# A minibinder interface on phosphoglycolate phosphatase

The target was a phosphoglycolate phosphatase from Gammaproteobacteria, an enzyme that hydrolyses 2-phosphoglycolate. The binding site consisted of two helices and their adjoining loops, and the binder was a helical protein of 88 residues.

Target sequence: MTTATLPNTLLLDLDGTLVDSAPDLAAAVDAMLAELGRAPAGVEKTRLWVGNGARKLVERALADAFDPAAPGNTGFADHAESLFYRAYHACNGHHSQLYAGVMAFLEAAHSRGCSMAIVTNKPAEFTEPLLAQLSMAHFFGAVISGDSLVGDDGTLIRKPAPAHLQMAFDRLGATTGSAWMIGDSGSDILGARNLGIPSVAVTYGYSQGTPVADYSPDRIVNDLTELL

Starting binder sequence: MKLSKEQMKEAAKNHVQFFLDYVAKLEYTEEEQKELDEEKEKLQKAYDEFIEFADSIDESEENLEALRQEYAALMDFIEALFARFGDQ

Folding the sequences together gives this model.
Amino acid sequence: MTTATLPNTLLLDLDGTLVDSAPDLAAAVDAMLAELGRAPAGVEKTRLWVGNGARKLVERALADAFDPAAPGNTGFADHAESLFYRAYHACNGHHSQLYAGVMAFLEAAHSRGCSMAIVTNKPAEFTEPLLAQLSMAHFFGAVISGDSLVGDDGTLIRKPAPAHLQMAFDRLGATTGSAWMIGDSGSDILGARNLGIPSVAVTYGYSQGTPVADYSPDRIVNDLTELL
Amino acid sequence: MKLSKEQMKEAAKNHVQFFLDYVAKLEYTEEEQKELDEEKEKLQKAYDEFIEFADSIDESEENLEALRQEYAALMDFIEALFARFGDQ
Repeated sequence: MTTATLPNTLLLDLDGTLVDSAPDLAAAVDAMLAELGRAPAGVEKTRLWVGNGARKLVERALADAFDPAAPGNTGFADHAESLFYRAYHACNGHHSQLYAGVMAFLEAAHSRGCSMAIVTNKPAEFTEPLLAQLSMAHFFGAVISGDSLVGDDGTLIRKPAPAHLQMAFDRLGATTGSAWMIGDSGSDILGARNLGIPSVAVTYGYSQGTPVADYSPDRIVNDLTELL
Repeated sequence: MKLSKEQMKEAAKNHVQFFLDYVAKLEYTEEEQKELDEEKEKLQKAYDEFIEFADSIDESEENLEALRQEYAALMDFIEALFARFGDQ
């Protein structure tokens, strides 16, 4: 097997790409639902809902659906989200694990001098402690979280919006000319396309029921070490 | 994961208070405020009845299940109030 040449810059999703966070996210969702007097969703439904930020995860859990038929009430969703965050603060990182090959890949990319950034829809207050707890924070010159970029109207700007990925380059002091976006879902692949950089998709993440190949990534791998 | 009786009582208190605090930050017409005040009285009554029921039962499996059903009904009522008054 020949060793591929890595680009100067790697942008990486977190949940579903580097870290399997679904067990902890499911525990927090089910605690929220129990407090609201509802049956648990369970880890398998939660895996389908992960990838578009905590608010969307909460809304899907409230609706028991990936695409709710009607918009939920904002005030009730605010309330439910606060319950979710309280529960998730208690359990974040407890059962989350790196996927196979991830640590080896990060070590190799680091030793080769790649500039690396996290680009995630996960809020900063959960992203940074998770990276520290898994001893992976030192690999990343920038961490762009789900609440890192806020528009003029106060809304969050996140993948697949190209500005979210561009923020990583700005913080790294890097250009897009030699860079890949590595992720597990449509928001990663479309974000890379919108920014004009190649995408690498992993097969093992949170595809939300749509095979990652359907988004036409530039490469597909079953293990990140295939890129070495 | 099932809430204990004491957890249900504390959560019910917190959910009612969260709704009241939330709507207190919003502005309503005089007619809407009158309707909200009437519903607040109904909510307070439903909450008081829930607490009274919780305090009146021993913790047999049958009694705890009945309490969970009343708790769920109270949560549905609060959600309906958010739907009616919470998006101003």

On one side of the site, a target helix carried Ala31, Ala34, Glu35 and Leu36 and ran into a loop containing Gly37 and Arg38. On the other, the loop residue Asn73 led into a helix bearing Thr74, Gly75, Phe76, Asp78, His79, Ser82 and Leu83.

All structures and outcomes were computed rather than measured, and reflect how a structure prediction model rated each variant's interface. Each trial changed the best binder so far, called the incumbent, and was compared with it.

## The binder's aromatic residues and chain ends

Trial 1 combined Ala11Ile + Phe82Lys, which was predicted to impair binding severely. In the starting design, binder Ala11 lay against target Glu35, while Phe82 covered target Gly75 and Phe76 and made a backbone hydrogen bond to Asn73. The variant could not be placed reliably on the target. Crowding at position 11 or loss of the ring at 82 could have been responsible, but the trial did not separate them.

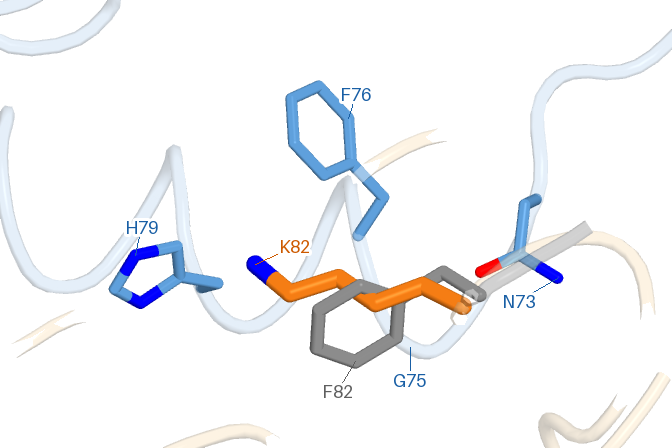
Phe82Lys, overlaid on the earlier design's pose, with the old side chain in gray, the new one in orange and target Asn73, Gly75, Phe76 and His79 in blue. Here and below, any dashes link polar atoms that lie close in one sampled model; the text follows the consensus of the predictions, so the two can differ.

In trial 2, Phe18Tyr was predicted to improve binding greatly. Both rings rested on target His79, and elsewhere binder Asp87 lost its hydrogen bond and packing with target Thr74. Tyrosine keeps the aromatic face and adds a hydroxyl, which may suit a partly polar surface, but the contacts did not explain so large a gain. This variant became the incumbent.

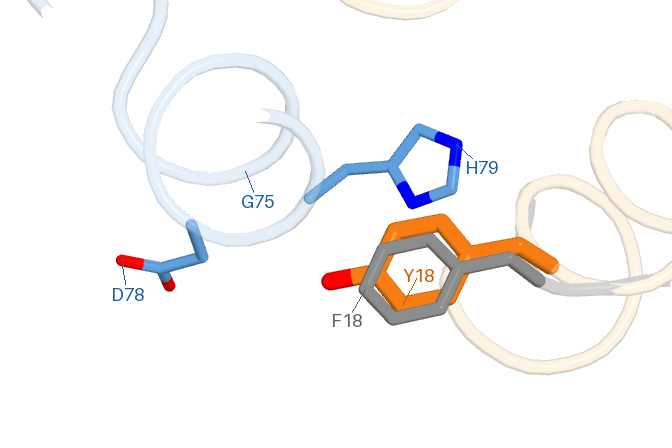
Phe18Tyr beside target Gly75, Asp78 and His79.

Leu3Phe, in trial 3, was predicted to be harmful. Leucine in the binder's N-terminal loop touched target Ala34, and phenylalanine reached Glu35 as well. The wider contact brought no benefit, perhaps because a rigid ring fitted this helix surface less comfortably. Leu3 was retained.

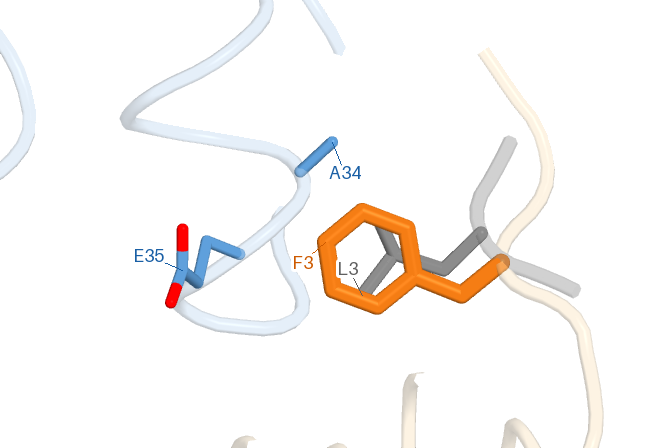
Leu3Phe with target Ala34 and Glu35.

Trial 4 introduced Tyr22Asn, a change predicted to impair binding. The tyrosine had lain over target Gly75, which the shorter asparagine only grazed. Binder Asp87 gained a hydrogen bond to the Gly75 backbone, while binder Met1 left target Ala31. A glycine leaves the helix backbone exposed, and a large ring probably covered that patch better than a small amide.

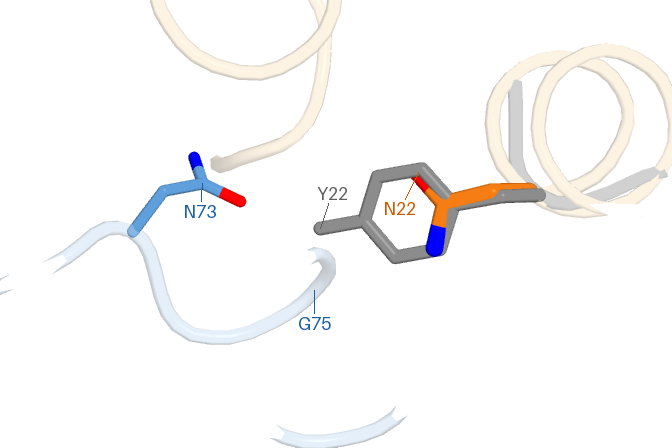
Tyr22Asn near target Asn73 and Gly75.

Near the binder's C terminus, Asp87Ser was predicted to be damaging in trial 5. In the incumbent, the aspartate only brushed target Asn73 and Thr74, and serine kept just a marginal contact with Asn73. Such faint contacts did not account for the outcome. Asp87 stayed.

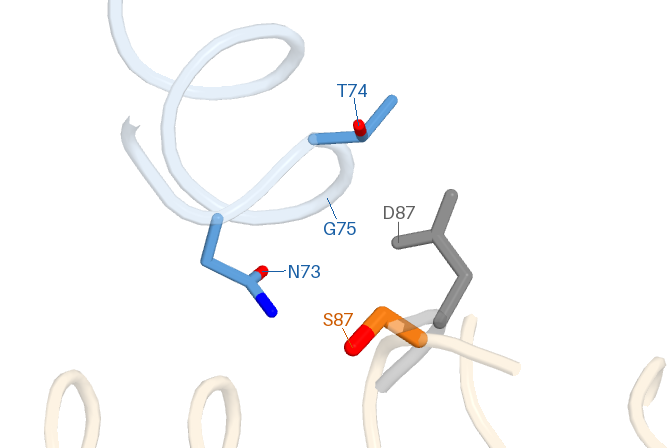
Asp87Ser alongside target Asn73, Thr74 and Gly75.

## The surface around target Gly75 and His79

Trial 6 tested Tyr18Ser, which was predicted to be very harmful. Serine still touched target His79 and even formed a hydrogen bond with it. The comparison suggested that a hydroxyl alone could not replace tyrosine, and that a new hydrogen bond need not repay the loss of a broad ring.

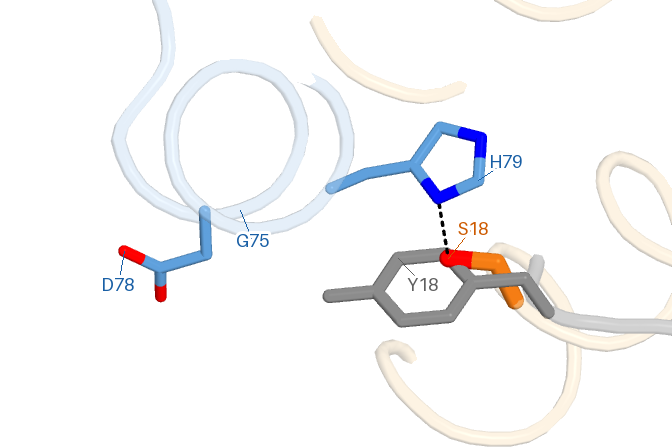
Tyr18Ser with target Gly75, Asp78 and His79.

The pair Leu3Thr + His15Lys, in trial 7, was predicted to impair binding greatly. Binder Leu3 had contacted target Ala34, while His15 had packed against target Glu35 and His79, hydrogen bonding to the Glu35 backbone and to His79. No dependable arrangement of the complex emerged. A flexible, charged lysine may have been unable to bridge the two target helices, although the threonine could also have contributed.

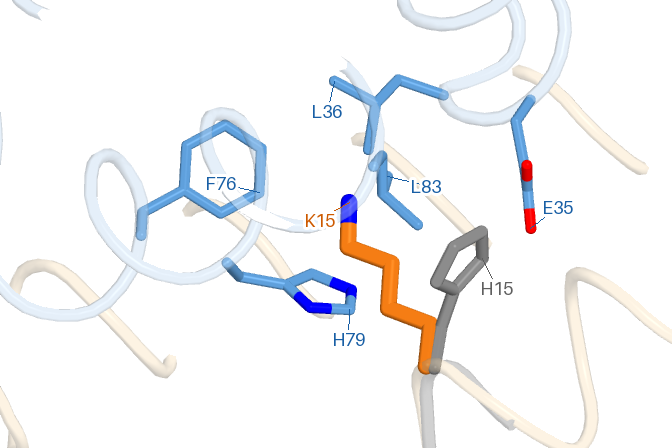
His15Lys, superimposed on the earlier design's pose, among target Glu35, Leu36, Phe76, His79 and Leu83.

In trial 8, Tyr22Gln was predicted to be damaging. Glutamine gave up the packing on target Gly75 and found no lasting contact of its own, although the backbone of binder Gln88 gained a hydrogen bond to target Thr74. Neither amide tried here had matched tyrosine, supporting the inference that Gly75 was better covered by a ring.

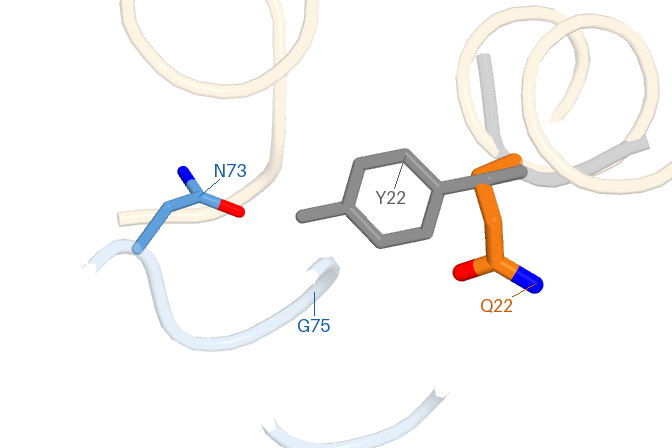
Tyr22Gln shown with target Asn73 and Gly75.

## Binder helix 3 and the neighbouring contacts

Met75Arg was the change in trial 9, and it was predicted to be highly damaging. Methionine had packed against target Leu36, whereas the arginine variant had no trustworthy placement. A charged group is costly to bury against a leucine, so the likely cause was the disruption of a nonpolar contact.

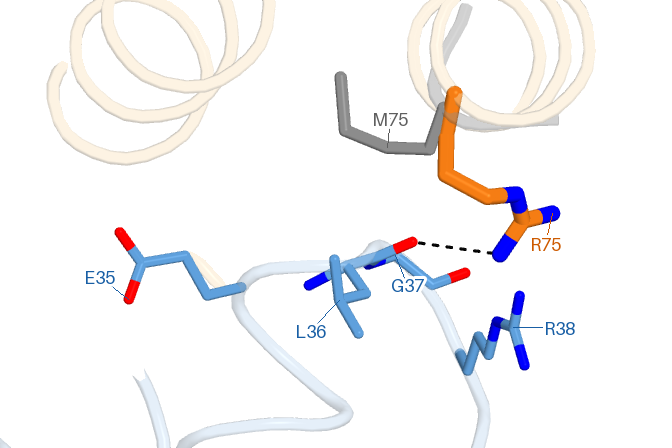
Met75Arg with target Glu35, Leu36, Gly37 and Arg38.

Trial 10 introduced Tyr71Leu, which was predicted to be helpful. Tyrosine had touched target Glu35 and Gly37 and hydrogen bonded to the Glu35 backbone. Leucine instead packed against Leu36 and Gly37. Binder His15 now also reached target Leu36, and binder Arg68 settled against target Gly37, hydrogen bonding to its backbone. The smaller side chain may have let helix 3 seat more closely. The new incumbent carried Phe18Tyr + Tyr71Leu.

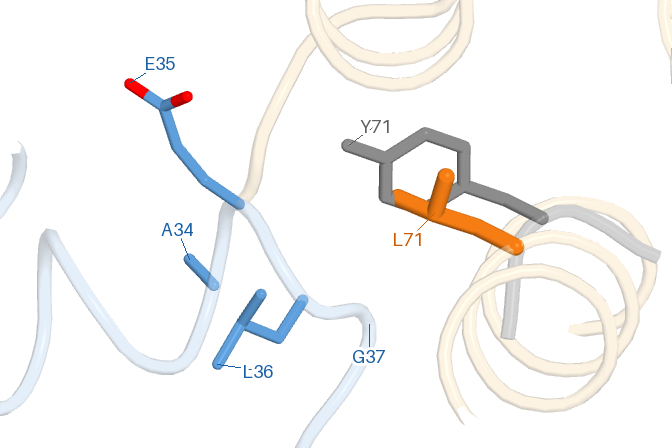
Tyr71Leu beside target Ala34, Glu35, Leu36 and Gly37.

On helix 1, Tyr18Leu was predicted to impair binding sharply in trial 11. In this incumbent, Tyr18 both rested on target His79 and hydrogen bonded to the Gly75 backbone. Leucine kept only the His79 contact, and binder His15 lost its bond to the target Glu35 backbone. Nonpolar bulk alone thus seemed insufficient: tyrosine had outperformed phenylalanine, serine and leucine, none of which combined a ring with a hydroxyl.

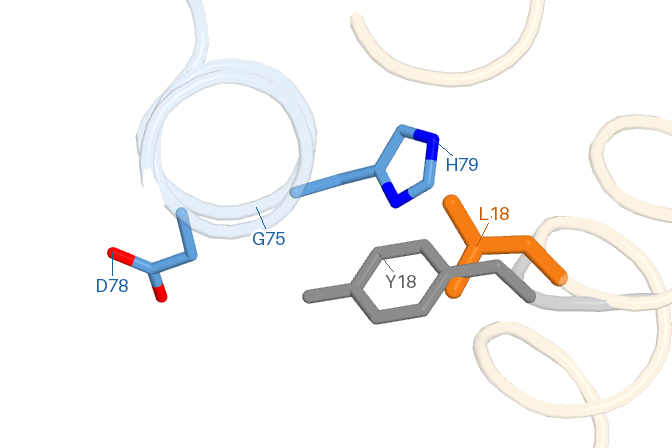
Tyr18Leu near target Gly75, Asp78 and His79.

Asp76Phe, in trial 12, was predicted to be tolerated, leaving binding about the same. The aspartate's salt bridge to target Arg38 gave way to a glancing contact. Binder Met75 gained packing on target Phe76, and binder His15 shifted from target Leu36 to Glu35. Either the salt bridge contributed little or the repacking made up for it. The incumbent kept Asp76.

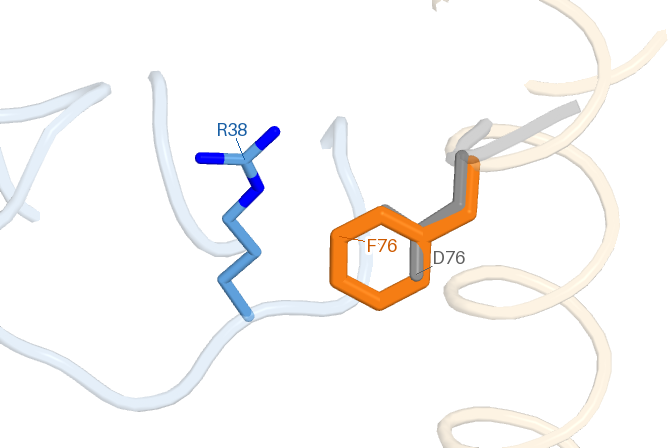
Asp76Phe next to target Arg38.

Trial 13 paired Arg68Lys + Glu79Asp, and together they were predicted to be severely harmful. Binder Arg68 had packed against target Gly37 and bonded to its backbone, while Glu79 had formed a salt bridge with target Arg38 and leaned on Phe76. The variant's position on the target was uncertain. Both charges were preserved, so reach or hydrogen bond geometry probably mattered at one or both positions.

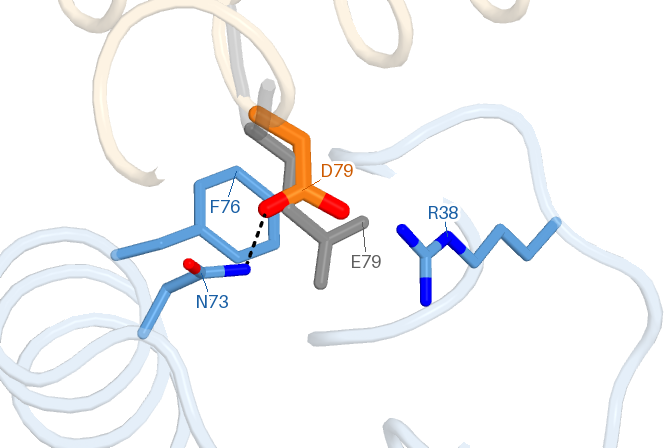
Glu79Asp with target Arg38, Asn73 and Phe76.

In trial 14, Leu3Ala was predicted to impair binding. Alanine did not maintain leucine's contact with target Ala34 or establish another. Taken with the phenylalanine variant, this suggested a preference for a nonpolar side chain of intermediate size.

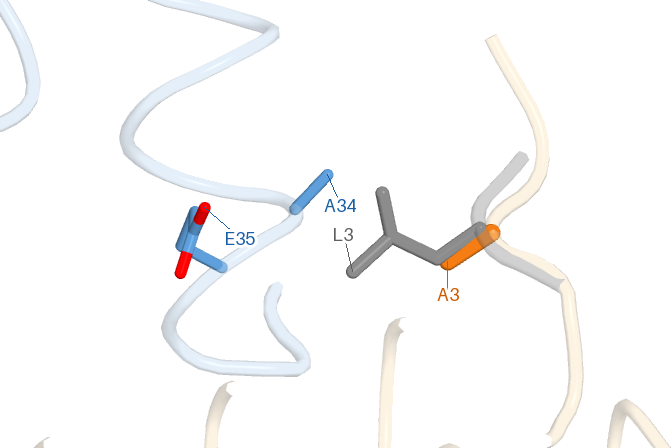
Leu3Ala near target Ala34 and Glu35.

Arg68Met + Glu79Asp followed in trial 15 and was predicted to be very damaging. Again the complex could not be modelled with confidence, leaving the former contacts with target Gly37, Arg38 and Phe76 unresolved. Glu79Asp was shared with trial 13, which made the shortened acid a plausible cause. However, both variants also removed binder Arg68, so neither position could be blamed alone.

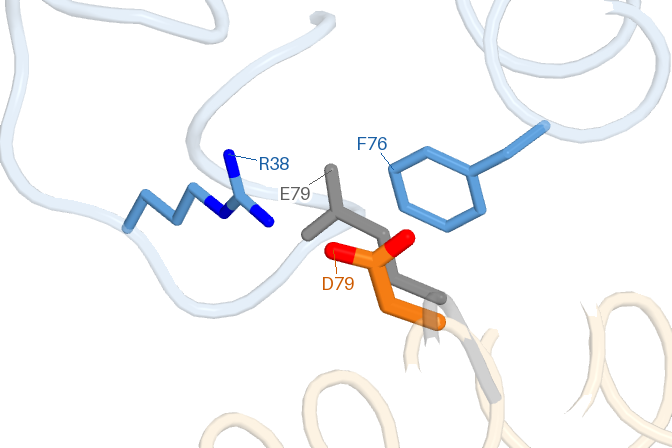
Glu79Asp beside target Arg38 and Phe76.

## Binder positions 15 and 82

Trial 16 combined His15Asn + Phe82Tyr, which was predicted to be advantageous. Asn15 preserved histidine's hydrogen bonds to the target Glu35 backbone and His79, while giving up packing on Leu36 and Leu83. Tyr82 still covered target Gly75 and Phe76, added packing and a hydrogen bond with His79, and bonded through its backbone to Asn73.

Elsewhere, binder Tyr18 exchanged its hydrogen bond to target Gly75 for contact with Ser82, and binder Asp76 lost its salt bridge to target Arg38. Fuller engagement of target His79 may have outweighed the losses, but neither change was tested alone. Both entered the incumbent.

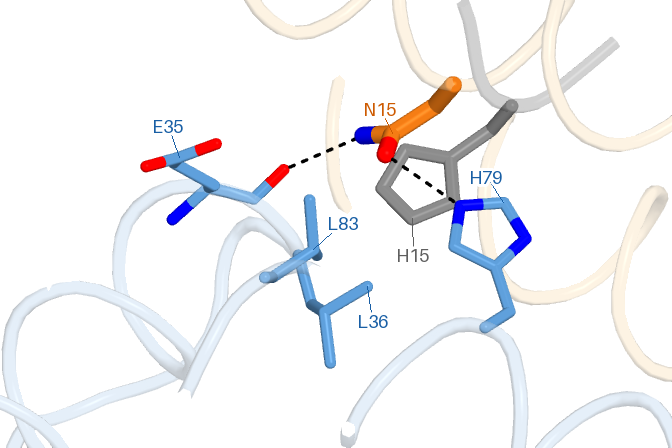
His15Asn among target Glu35, Leu36, His79 and Leu83.

In trial 17, Tyr82Arg was predicted to impair binding greatly. Arginine lay against target Asn73 and Gly75 but lost the hydrogen bonds and the packing on Phe76 and His79. Binder Tyr18 also parted from target Ser82, and Tyr22 from target Gly75. A ring at binder position 82 therefore appeared to support neighbouring contacts as well as its own, and tyrosine was kept.

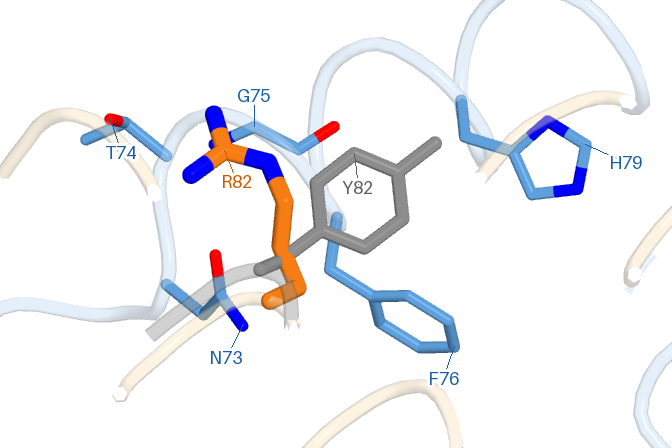
Tyr82Arg with target Asn73, Thr74, Gly75, Phe76 and His79.

## The interface as a whole

The best design was the variant from trial 16, carrying His15Asn + Phe18Tyr + Tyr71Leu + Phe82Tyr. Together these changes were predicted to improve binding greatly over the start, and the interface was modelled with confidence.

Final binder sequence: MKLSKEQMKEAAKNNVQYFLDYVAKLEYTEEEQKELDEEKEKLQKAYDEFIEFADSIDESEENLEALRQELAALMDFIEALYARFGDQ

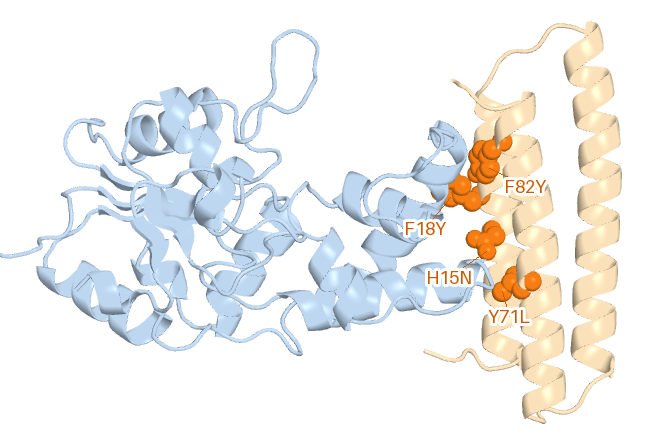
The final complex, with the target in pale blue, the binder in pale orange and side chains that differ from the start as orange spheres.

The predictions favored aromatic cover for the target helix bearing Gly75, Phe76 and His79, supplied by binder tyrosines at 18, 22 and 82. The case for tyrosine specifically was clearest at 18. At binder position 15, they favored a polar side chain able to link the target Glu35 backbone to His79, with asparagine doing best in combination with Tyr82.

Against target Leu36 and Gly37, the preferred binder residues were the nonpolar Leu71 and Met75, and Leu3 suited target Ala34. The predictions also favored keeping binder Arg68 at the target Gly37 backbone and binder Glu79 at target Arg38, although these were only changed together. Binder Asp87 was preferred to serine for unclear reasons, while position 76 accepted phenylalanine.

By the same predictions, the binder changes to avoid were replacing the rings at 18 or 22 with smaller side chains, placing a positive charge at 75 or 82, and exchanging Leu3 for something much smaller or bulkier.